The binder covered a patch of an HTH gntR-type domain-containing protein where a helix ends in a loop bearing leucine, proline and aspartate. A strand arginine and the start of another helix completed the surface.

Target sequence: MKIEFSPNTPIYIQVMEYIKKEIVTGHLLPGDKIPSVRELASELQVNPNTIQRTFQELERDGVVVTRRGMGRYVTNEGEKIMELRKEMAKELLHSFIDGMDNLGFSEEEILTILRSSLEKKREES

Starting design, a 65-residue minibinder: SYRELYRQYALADPRLAELFQIYTNPDITKADKKRRAEIFRSLTPEQQEIFARWVALRQEALEAQ

Backbone model:
């Protein structure tokens, strides 16, 4: 598991986003067991308290669930995973649009650039 | 039941069948984890939801034993 941490964002938030990405991309499937606090802290080279905070927030969001005596798991609630995917996509879209607006691009220019970029990516795959 | 979901959806789509098979394997390799992620991403949102439902029903059945 490899994360390049940015100094501009709290580490627990960056770990949260990493785990959420693993879930929506299928690297962590519904019902998968999440590594323990100690295991993940060692793997990422972060303070265990940071991982505990990460898990608390993921549990609050309903993305991770505690199973008594067994540990923490990715939720089996498919609608929660679909909601997570939509929220992450929405955040990316808003950030993109805001960035383009700040650079002075018009709506029409943004659409043209996006269409062209998507066509180029499709041709390269 | 989760077995009925398997028959209904796995027979119709071999990628779902492969995903169910890899998911139930207790000794999956690193390559198996990569493969199941690839399959999951190739599924429609509906198929992803069916998989999550299958997991939940299977877990309930195993806990009832």
């Amino acid at each position: 598991m490899k994360i390049e941490f940015s100094p501009n964002t709290p580490i627990y938030i960056q770990v949260m986003e990493y785990i959420k990405k693993e879930i929506v991309t299928g690297h962590l499937l519904p019902g998968d067991k999440i590594p323990s606090v100690r295991e993940l802290a060692s793997e990422l080279q972060v303070n265990p308290n940071t991982i505990q905070r990460t898990f608390q927030e993921l549990e609050r969001d309903g993305v991770v669930v505690t199973r008594r005596g067994m540990g923490r798991y990715v939720t089996n609630e498919g609608e929660k995973i679909m909601e997570l995917r939509k929220e992450m996509a929405k955040e990316l879209l808003h950030s993109f649009i805001d960035g383009m607006d700040n650079l002075g691009f018009s709506e029409e220019e943004i659409l043209t650039i996006l269409r062209s970029s998507l066509e180029k990516k499709r041709e390269e795959s | 039941s989760y077995r009925e979901l398997y028959r209904q959806y796995a027979l119709a789509d071999p990628r779902l069948a492969e995903l169910f098979q890899i998911y139930t394997n207790p000794d999956i390799t690193k390559a198996d984890k990569k493969r199941r992620a690839e399959i999951f991403r190739s599924l429609t949102p509906e198929q992803q939801e069916i998989f999550a439902r299958w997991v939940a029903l299977r877990q309930e059945a195993l806990e009832a034993q």

The structures and the effects of all substitutions were computed, not measured. Binder helices 2 and 3 met the target between T25 and D32, while helix 4 crossed target L29 and P30 and reached R67, N76 and M82. Each mutant was made from the working design, the best one up to that point, and compared with it.

## Mutant 1: V55T

Binder V55, in helix 4, only grazed target P30, G31 and N76. Carrying V55T, the binder was predicted to outperform the starting design. Threonine rested against P30 and hydrogen-bonded to N76, suggesting that a hydroxyl on a side chain of similar size suited this partly polar spot. V55T was kept.

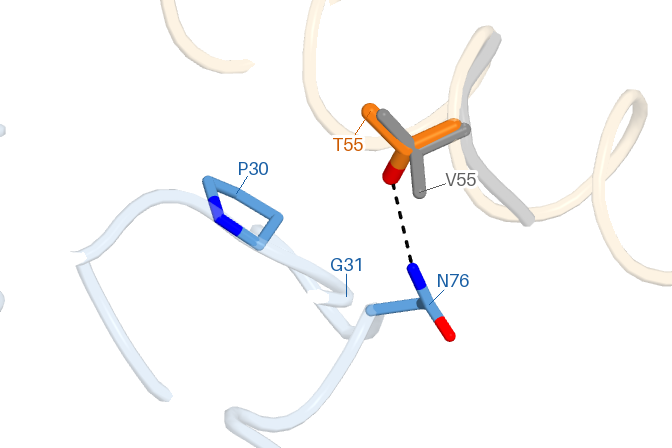
V55T, with the old side chain in gray, the new one in orange and target P30, G31 and N76 in blue. Here and below, any dashes link polar atoms that lie close in one sampled model; only those that persist from model to model count as bonds in the text.

## Mutant 2: F40Y and E63D

Binder F40, in helix 3, lay against target G26 and L29, while E63, in helix 4, brushed target R67. The double mutant was a stronger predicted binder than the working design. Tyrosine preserved the ring's contacts, and D63 formed a salt bridge with R67. The shorter acid may have placed its charge better, but neither substitution was tested alone. Both were carried forward.

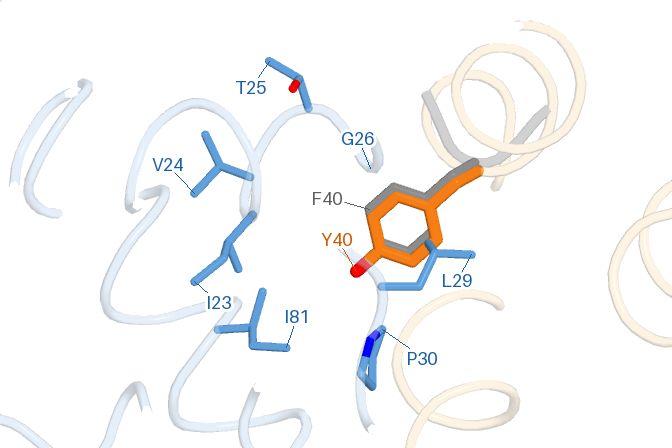
F40Y among target residues including G26, L29 and P30.

## Mutant 3: Y23R

Binder Y23, in helix 2, leaned on target L29 and hydrogen-bonded to the backbone of P30. After Y23R, predicted binding deteriorated sharply. Arginine kept the backbone bond and paired with target D32, but the L29 contact disappeared, and binder T55 lost its hold on P30 and N76. A salt bridge apparently could not replace the ring's support of the loop.

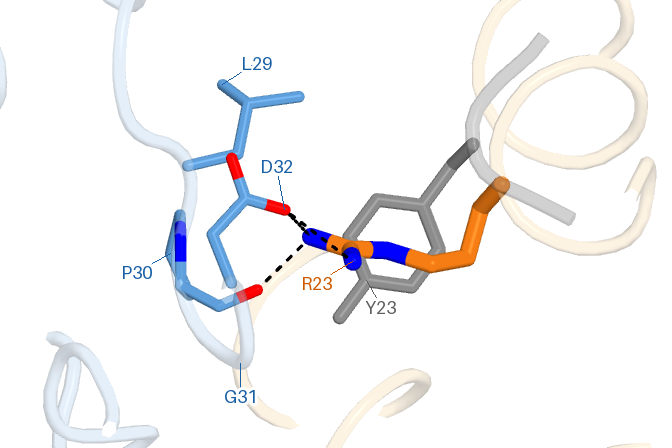
Y23R beside target L29, P30, G31 and D32.

## Mutant 4: T55V

This reversion removed the binder threonine that touched target P30 and hydrogen-bonded to N76. It was classed as affinity-reducing in the prediction. Valine again made only glancing contact with P30, G31 and N76, and binder E49 came away from target G78. Since the two side chains are nearly the same shape, the hydroxyl probably made the difference. T55 stayed.

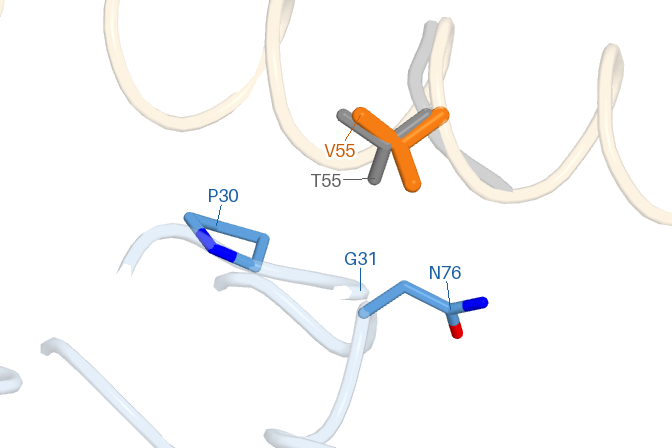
T55V beside target P30, G31 and N76.

## Mutant 5: R36F

Binder R36, in helix 3, lay along target L29 and formed a salt bridge with D32. The R36F complex was predicted to hold together far less tightly than that of the working design. It yielded no reliable binding arrangement, so its contacts were unknown. Phenylalanine offers nonpolar surface but cannot balance an aspartate's charge, a plausible reason for the loss.

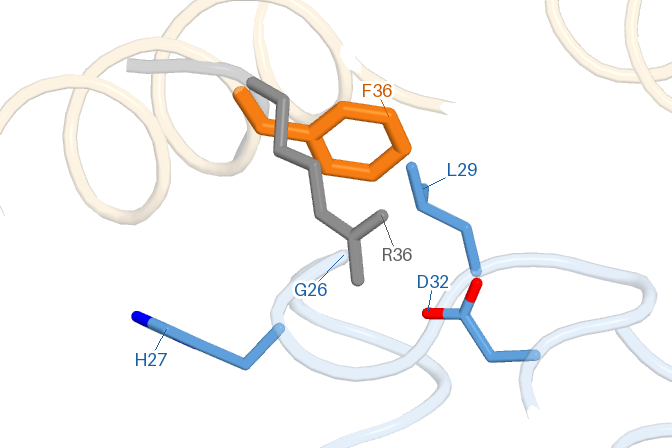
R36F laid onto the earlier design's pose, with target G26, H27, L29 and D32.

## Mutant 6: Y23V and Q59E

Binder Y23 engaged target L29 and the P30 backbone, and Q59, in helix 4, touched target R67. With both substitutions, the binder was expected to fall far short of the working design, and its placement was uncertain. Valine lacks tyrosine's reach and hydroxyl, which may have outweighed any attraction between E59 and R67, although the two effects could not be separated.

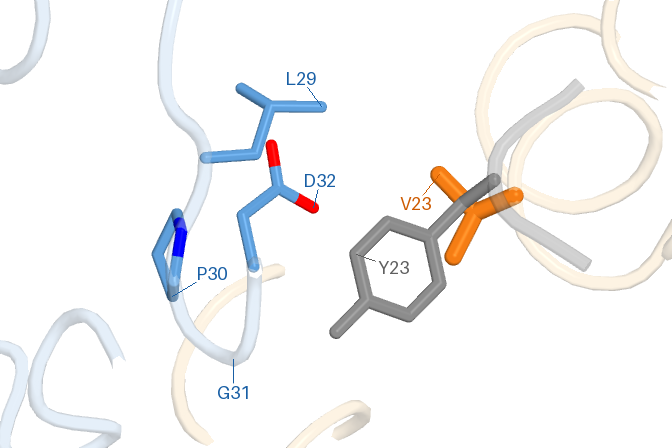
Y23V near target L29, P30, G31 and D32.

## Mutant 7: A37D

Binder A37, in helix 3, sat against target G26 and H27. The A37D variant was a much weaker predicted binder than the working design, with no dependable position on the target. Pressing a carboxylate against this turn would probably strip it of water without supplying a good partner.

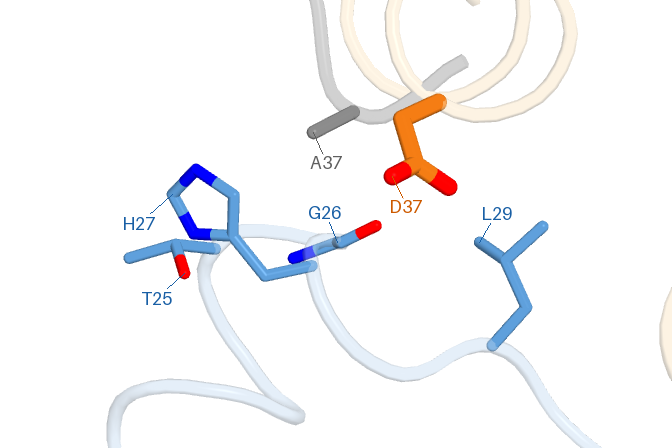
A37D near target T25, G26, H27 and L29.

## Mutant 8: A37Y and Y40W

Binder A37 touched target G26 and H27, and binder Y40 covered G26 and L29. With both enlarged, computed binding declined. Y37 additionally reached target T25 and W40 reached P30, but binder R41 lost its packing and backbone hydrogen bond at T25. The added bulk may have displaced that arginine, though neither ring could be singled out.

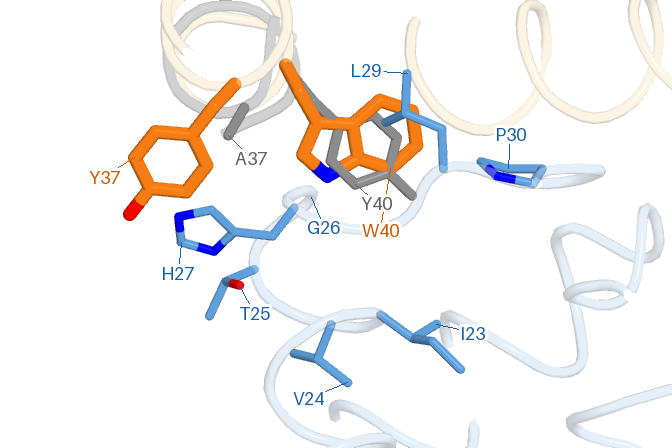
Y40W and A37Y with target residues including T25, G26, H27, L29 and P30.

## Mutant 9: A37L and A52L

Binder A37 faced target G26 and H27, while A52, in helix 4, rested on target P30. The pair of leucines was predicted to be strongly affinity-reducing. L37 kept the same partners, and L52 added target I81 and M82. Binder Y40, Q48 and E49 gained contacts with target T25, R85 and M82 respectively, yet binder R41 let go of T25 and E49 left G78. The larger side chains seem to have shifted a binder that fitted better with alanines.

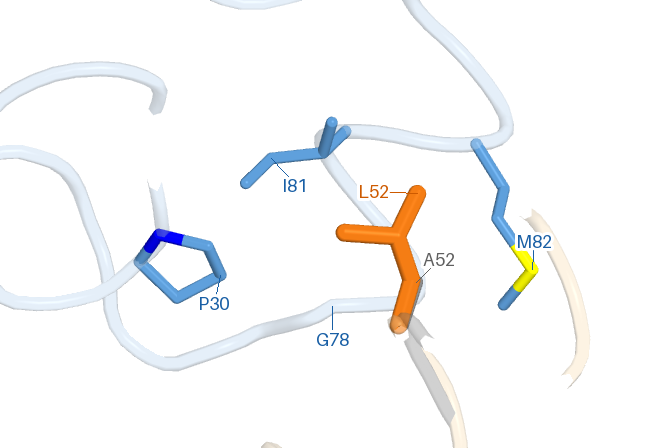
A52L, with the old binder laid onto the new pose, near target P30, G78, I81 and M82.

## Mutant 10: Y40T

The ring of binder Y40 lay over target G26 and L29. The Y40T complex was modelled as much less tightly bound than that of the working design, and its geometry was unresolved. Glycine leaves the backbone exposed for a flat ring to cover, and threonine was probably too short to do so.

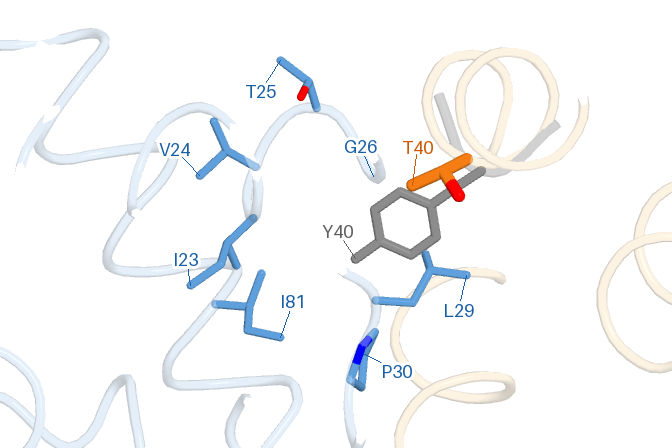
Y40T laid onto the earlier design's pose, with target residues including G26, L29 and P30.

## Mutant 11: R36L and A56T

Binder R36 contacted target L29 and D32, and A56, in helix 4, abutted target N76. Carrying both substitutions, the binder underperformed the working design by a wide margin in predicted binding and could not be placed reliably. As with R36F, removing the charge opposite D32 was a likely cause, although crowding by T56 may have contributed.

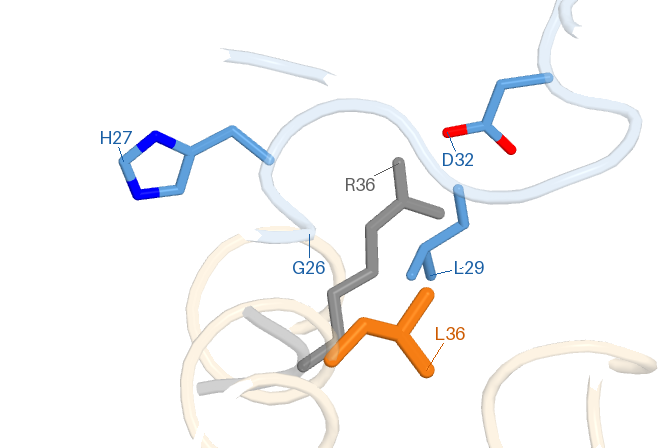
R36L near target G26, H27, L29 and D32.

## Mutant 12: E49L and T55A

Binder E49, in helix 4, touched target G78 and hydrogen-bonded to the E79 backbone, while binder T55 engaged target P30 and N76. This variant was about level with the working design in predicted binding. L49 settled against G78, E79 and M82, and binder Q48 also met M82, but A55 scarcely reached P30 or N76. A gain at one site may have offset a loss at the other. The pair was not adopted.

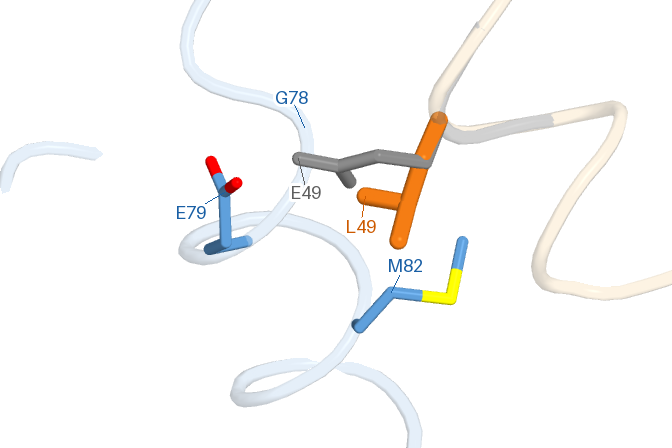
E49L beside target G78, E79 and M82.

## Mutant 13: P45V

Binder P45, early in helix 4, touched target M82. After P45V, predicted binding remained comparable. Valine kept that contact, binder Q48 hydrogen-bonded to target R85, and binder E49 traded G78 for M82. Either small nonpolar residue appeared adequate here, and proline was retained.

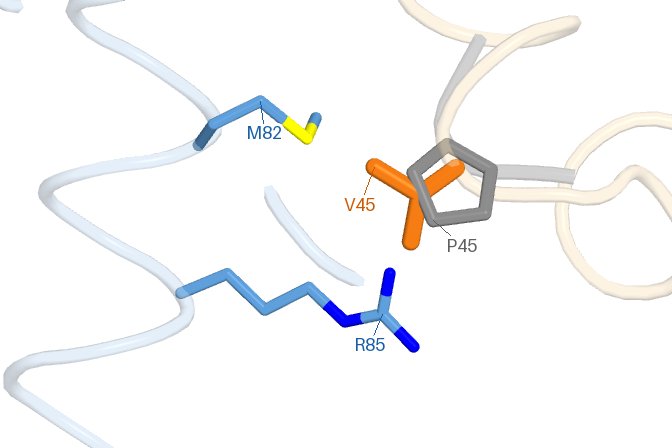
P45V beside target M82 and R85.

## Mutant 14: R41Y

Binder R41, in helix 3, lay against target T25 and hydrogen-bonded to its backbone. R41Y was computed to reduce affinity greatly and gave no trustworthy arrangement of the complex. T25 ends a helix, where backbone carbonyls are typically free to accept hydrogen bonds. A flexible, positive arginine probably suited that site better than a rigid ring.

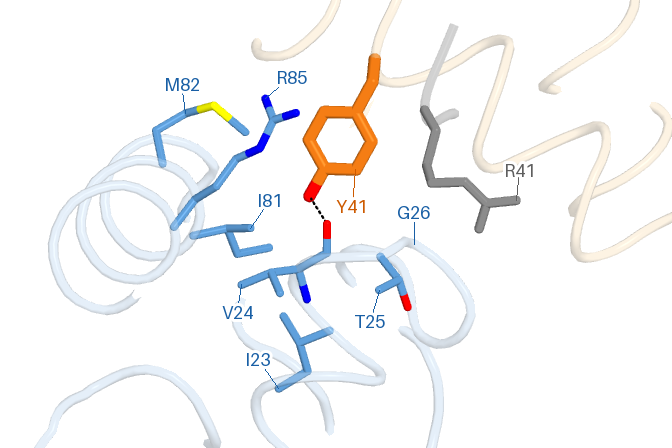
R41Y among target residues including V24, T25, M82 and R85.

## Mutant 15: T55L

Binder T55 sat on target P30 with a hydrogen bond to N76. With T55L, the partners were expected to bind far less tightly than in the working design, and how they met was unclear. Leucine lacks the hydroxyl, as valine does, but is also larger, so crowding could explain why it fared worse still.

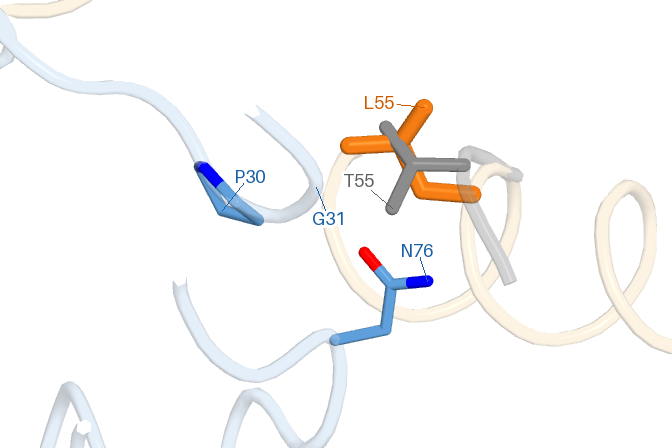
T55L beside target P30, G31 and N76.

## Mutant 16: E49L

Binder E49, which met target G78 and the E79 backbone, was now replaced alone. With E49L, the binder surpassed the working design in predicted binding. Leucine again covered G78, E79 and M82, and binder Q48 gained contact with M82. Nonpolar packing against the methionine, and perhaps removal of a negative charge near E79, likely outweighed the lost hydrogen bond. This also implied that T55A had cancelled the benefit in mutant 12. E49L was kept.

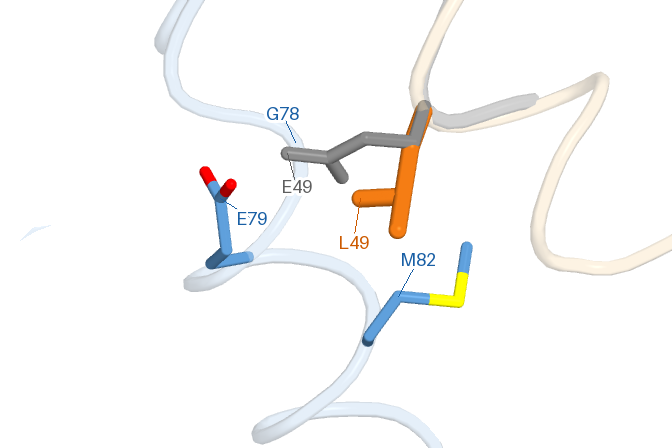
E49L with target G78, E79 and M82.

## Mutant 17: Y23W and F51Y

Binder Y23 held target L29 and the P30 backbone, and F51, in helix 4, pressed on the same residues. The double mutant was a far weaker predicted binder than the working design. Y51 retained its contacts and binder Y40 gained one with P30, but W23 only skimmed P30, without the hydrogen bond or L29 packing. That pointed toward position 23, although a cost from F51Y could not be excluded.

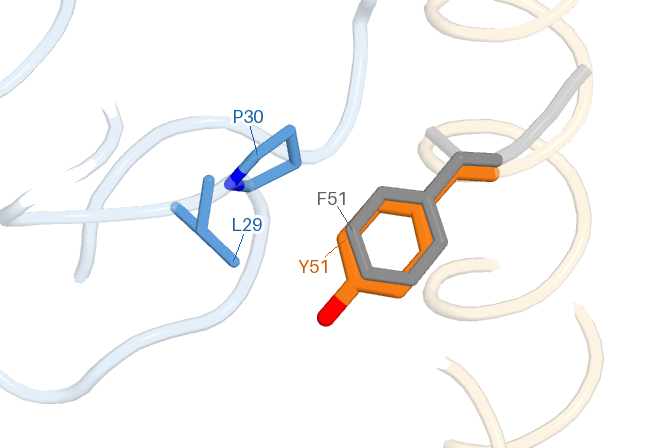
F51Y beside target L29 and P30.

## Mutant 18: K33L

Binder K33, in helix 3, had no lasting contact with the target. Computed binding was essentially unchanged after K33L. Leucine found no steady partner either, which probably explained why losing the charge mattered little. Lysine was left in place.

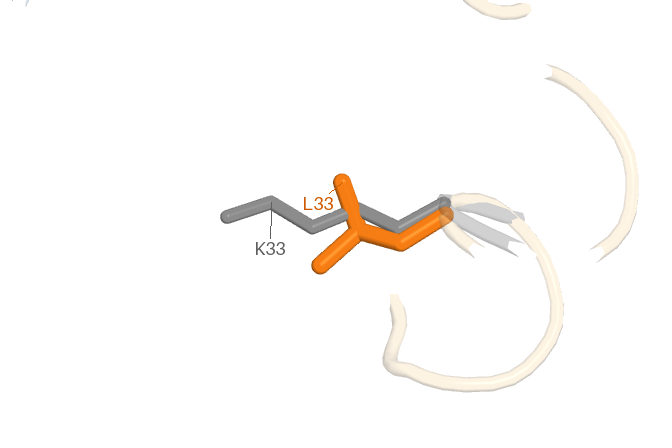
K33L, with no target residue close enough to be drawn.

## Mutant 19: Q8E

Binder Q8, in helix 1, did not consistently touch the target. Q8E was predicted to be affinity-neutral. Glutamate likewise stayed clear, presumably too far away for its charge to count, and was not carried forward.

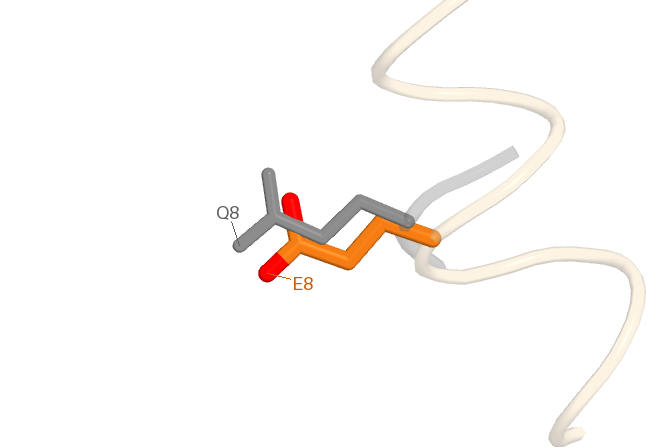
Q8E, with no target residue near enough to appear.

## The final design

The best design was mutant 16, which combined F40Y, E49L, T55 from V55T, and E63D. It was predicted to bind far better than the starting design, and its interface was modelled with confidence.

Final sequence: SYRELYRQYALADPRLAELFQIYTNPDITKADKKRRAEIYRSLTPEQQLIFARWTALRQEALDAQ

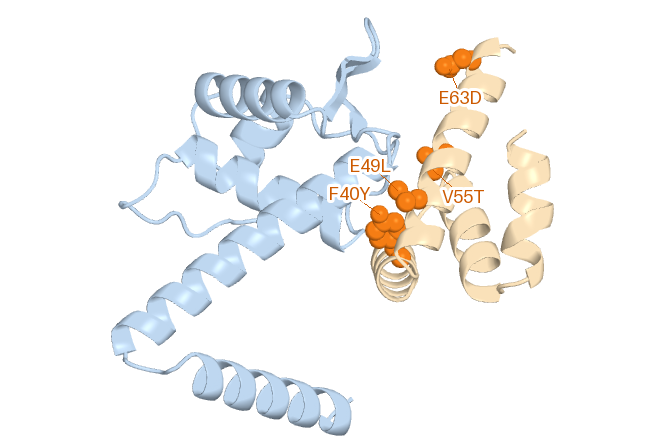
The whole final complex, with the target in pale blue, the binder in pale orange and the side chains that differ from the start as orange spheres.

## What the target wanted

The predictions favored aromatic cover over target G26, L29 and P30, supplied by binder Y23, Y40 and F51, with Y23 also hydrogen-bonding to the backbone. Around this center, they favored arginine at binder position 36 for target D32 and at 41 for the T25 backbone. Along helix 4, the individually supported gains were a small hydroxyl-bearing threonine at 55, facing target N76, and a nonpolar leucine at 49, facing target G78, E79 and M82. Binder D63 paired with target R67, but improved the prediction only as tested together with Y40.

The predictions argued against replacing binder Y23, R36 or R41, shrinking the ring at 40 to threonine, placing an acid at 37, or putting valine or leucine at 55. Extra bulk at 37, combined with more at 40 or 52, was also disfavored even though it added contacts, leaving alanine the safer choice at 37 and 52. The substitutions tried at binder positions 8, 33 and 45 made little predicted difference.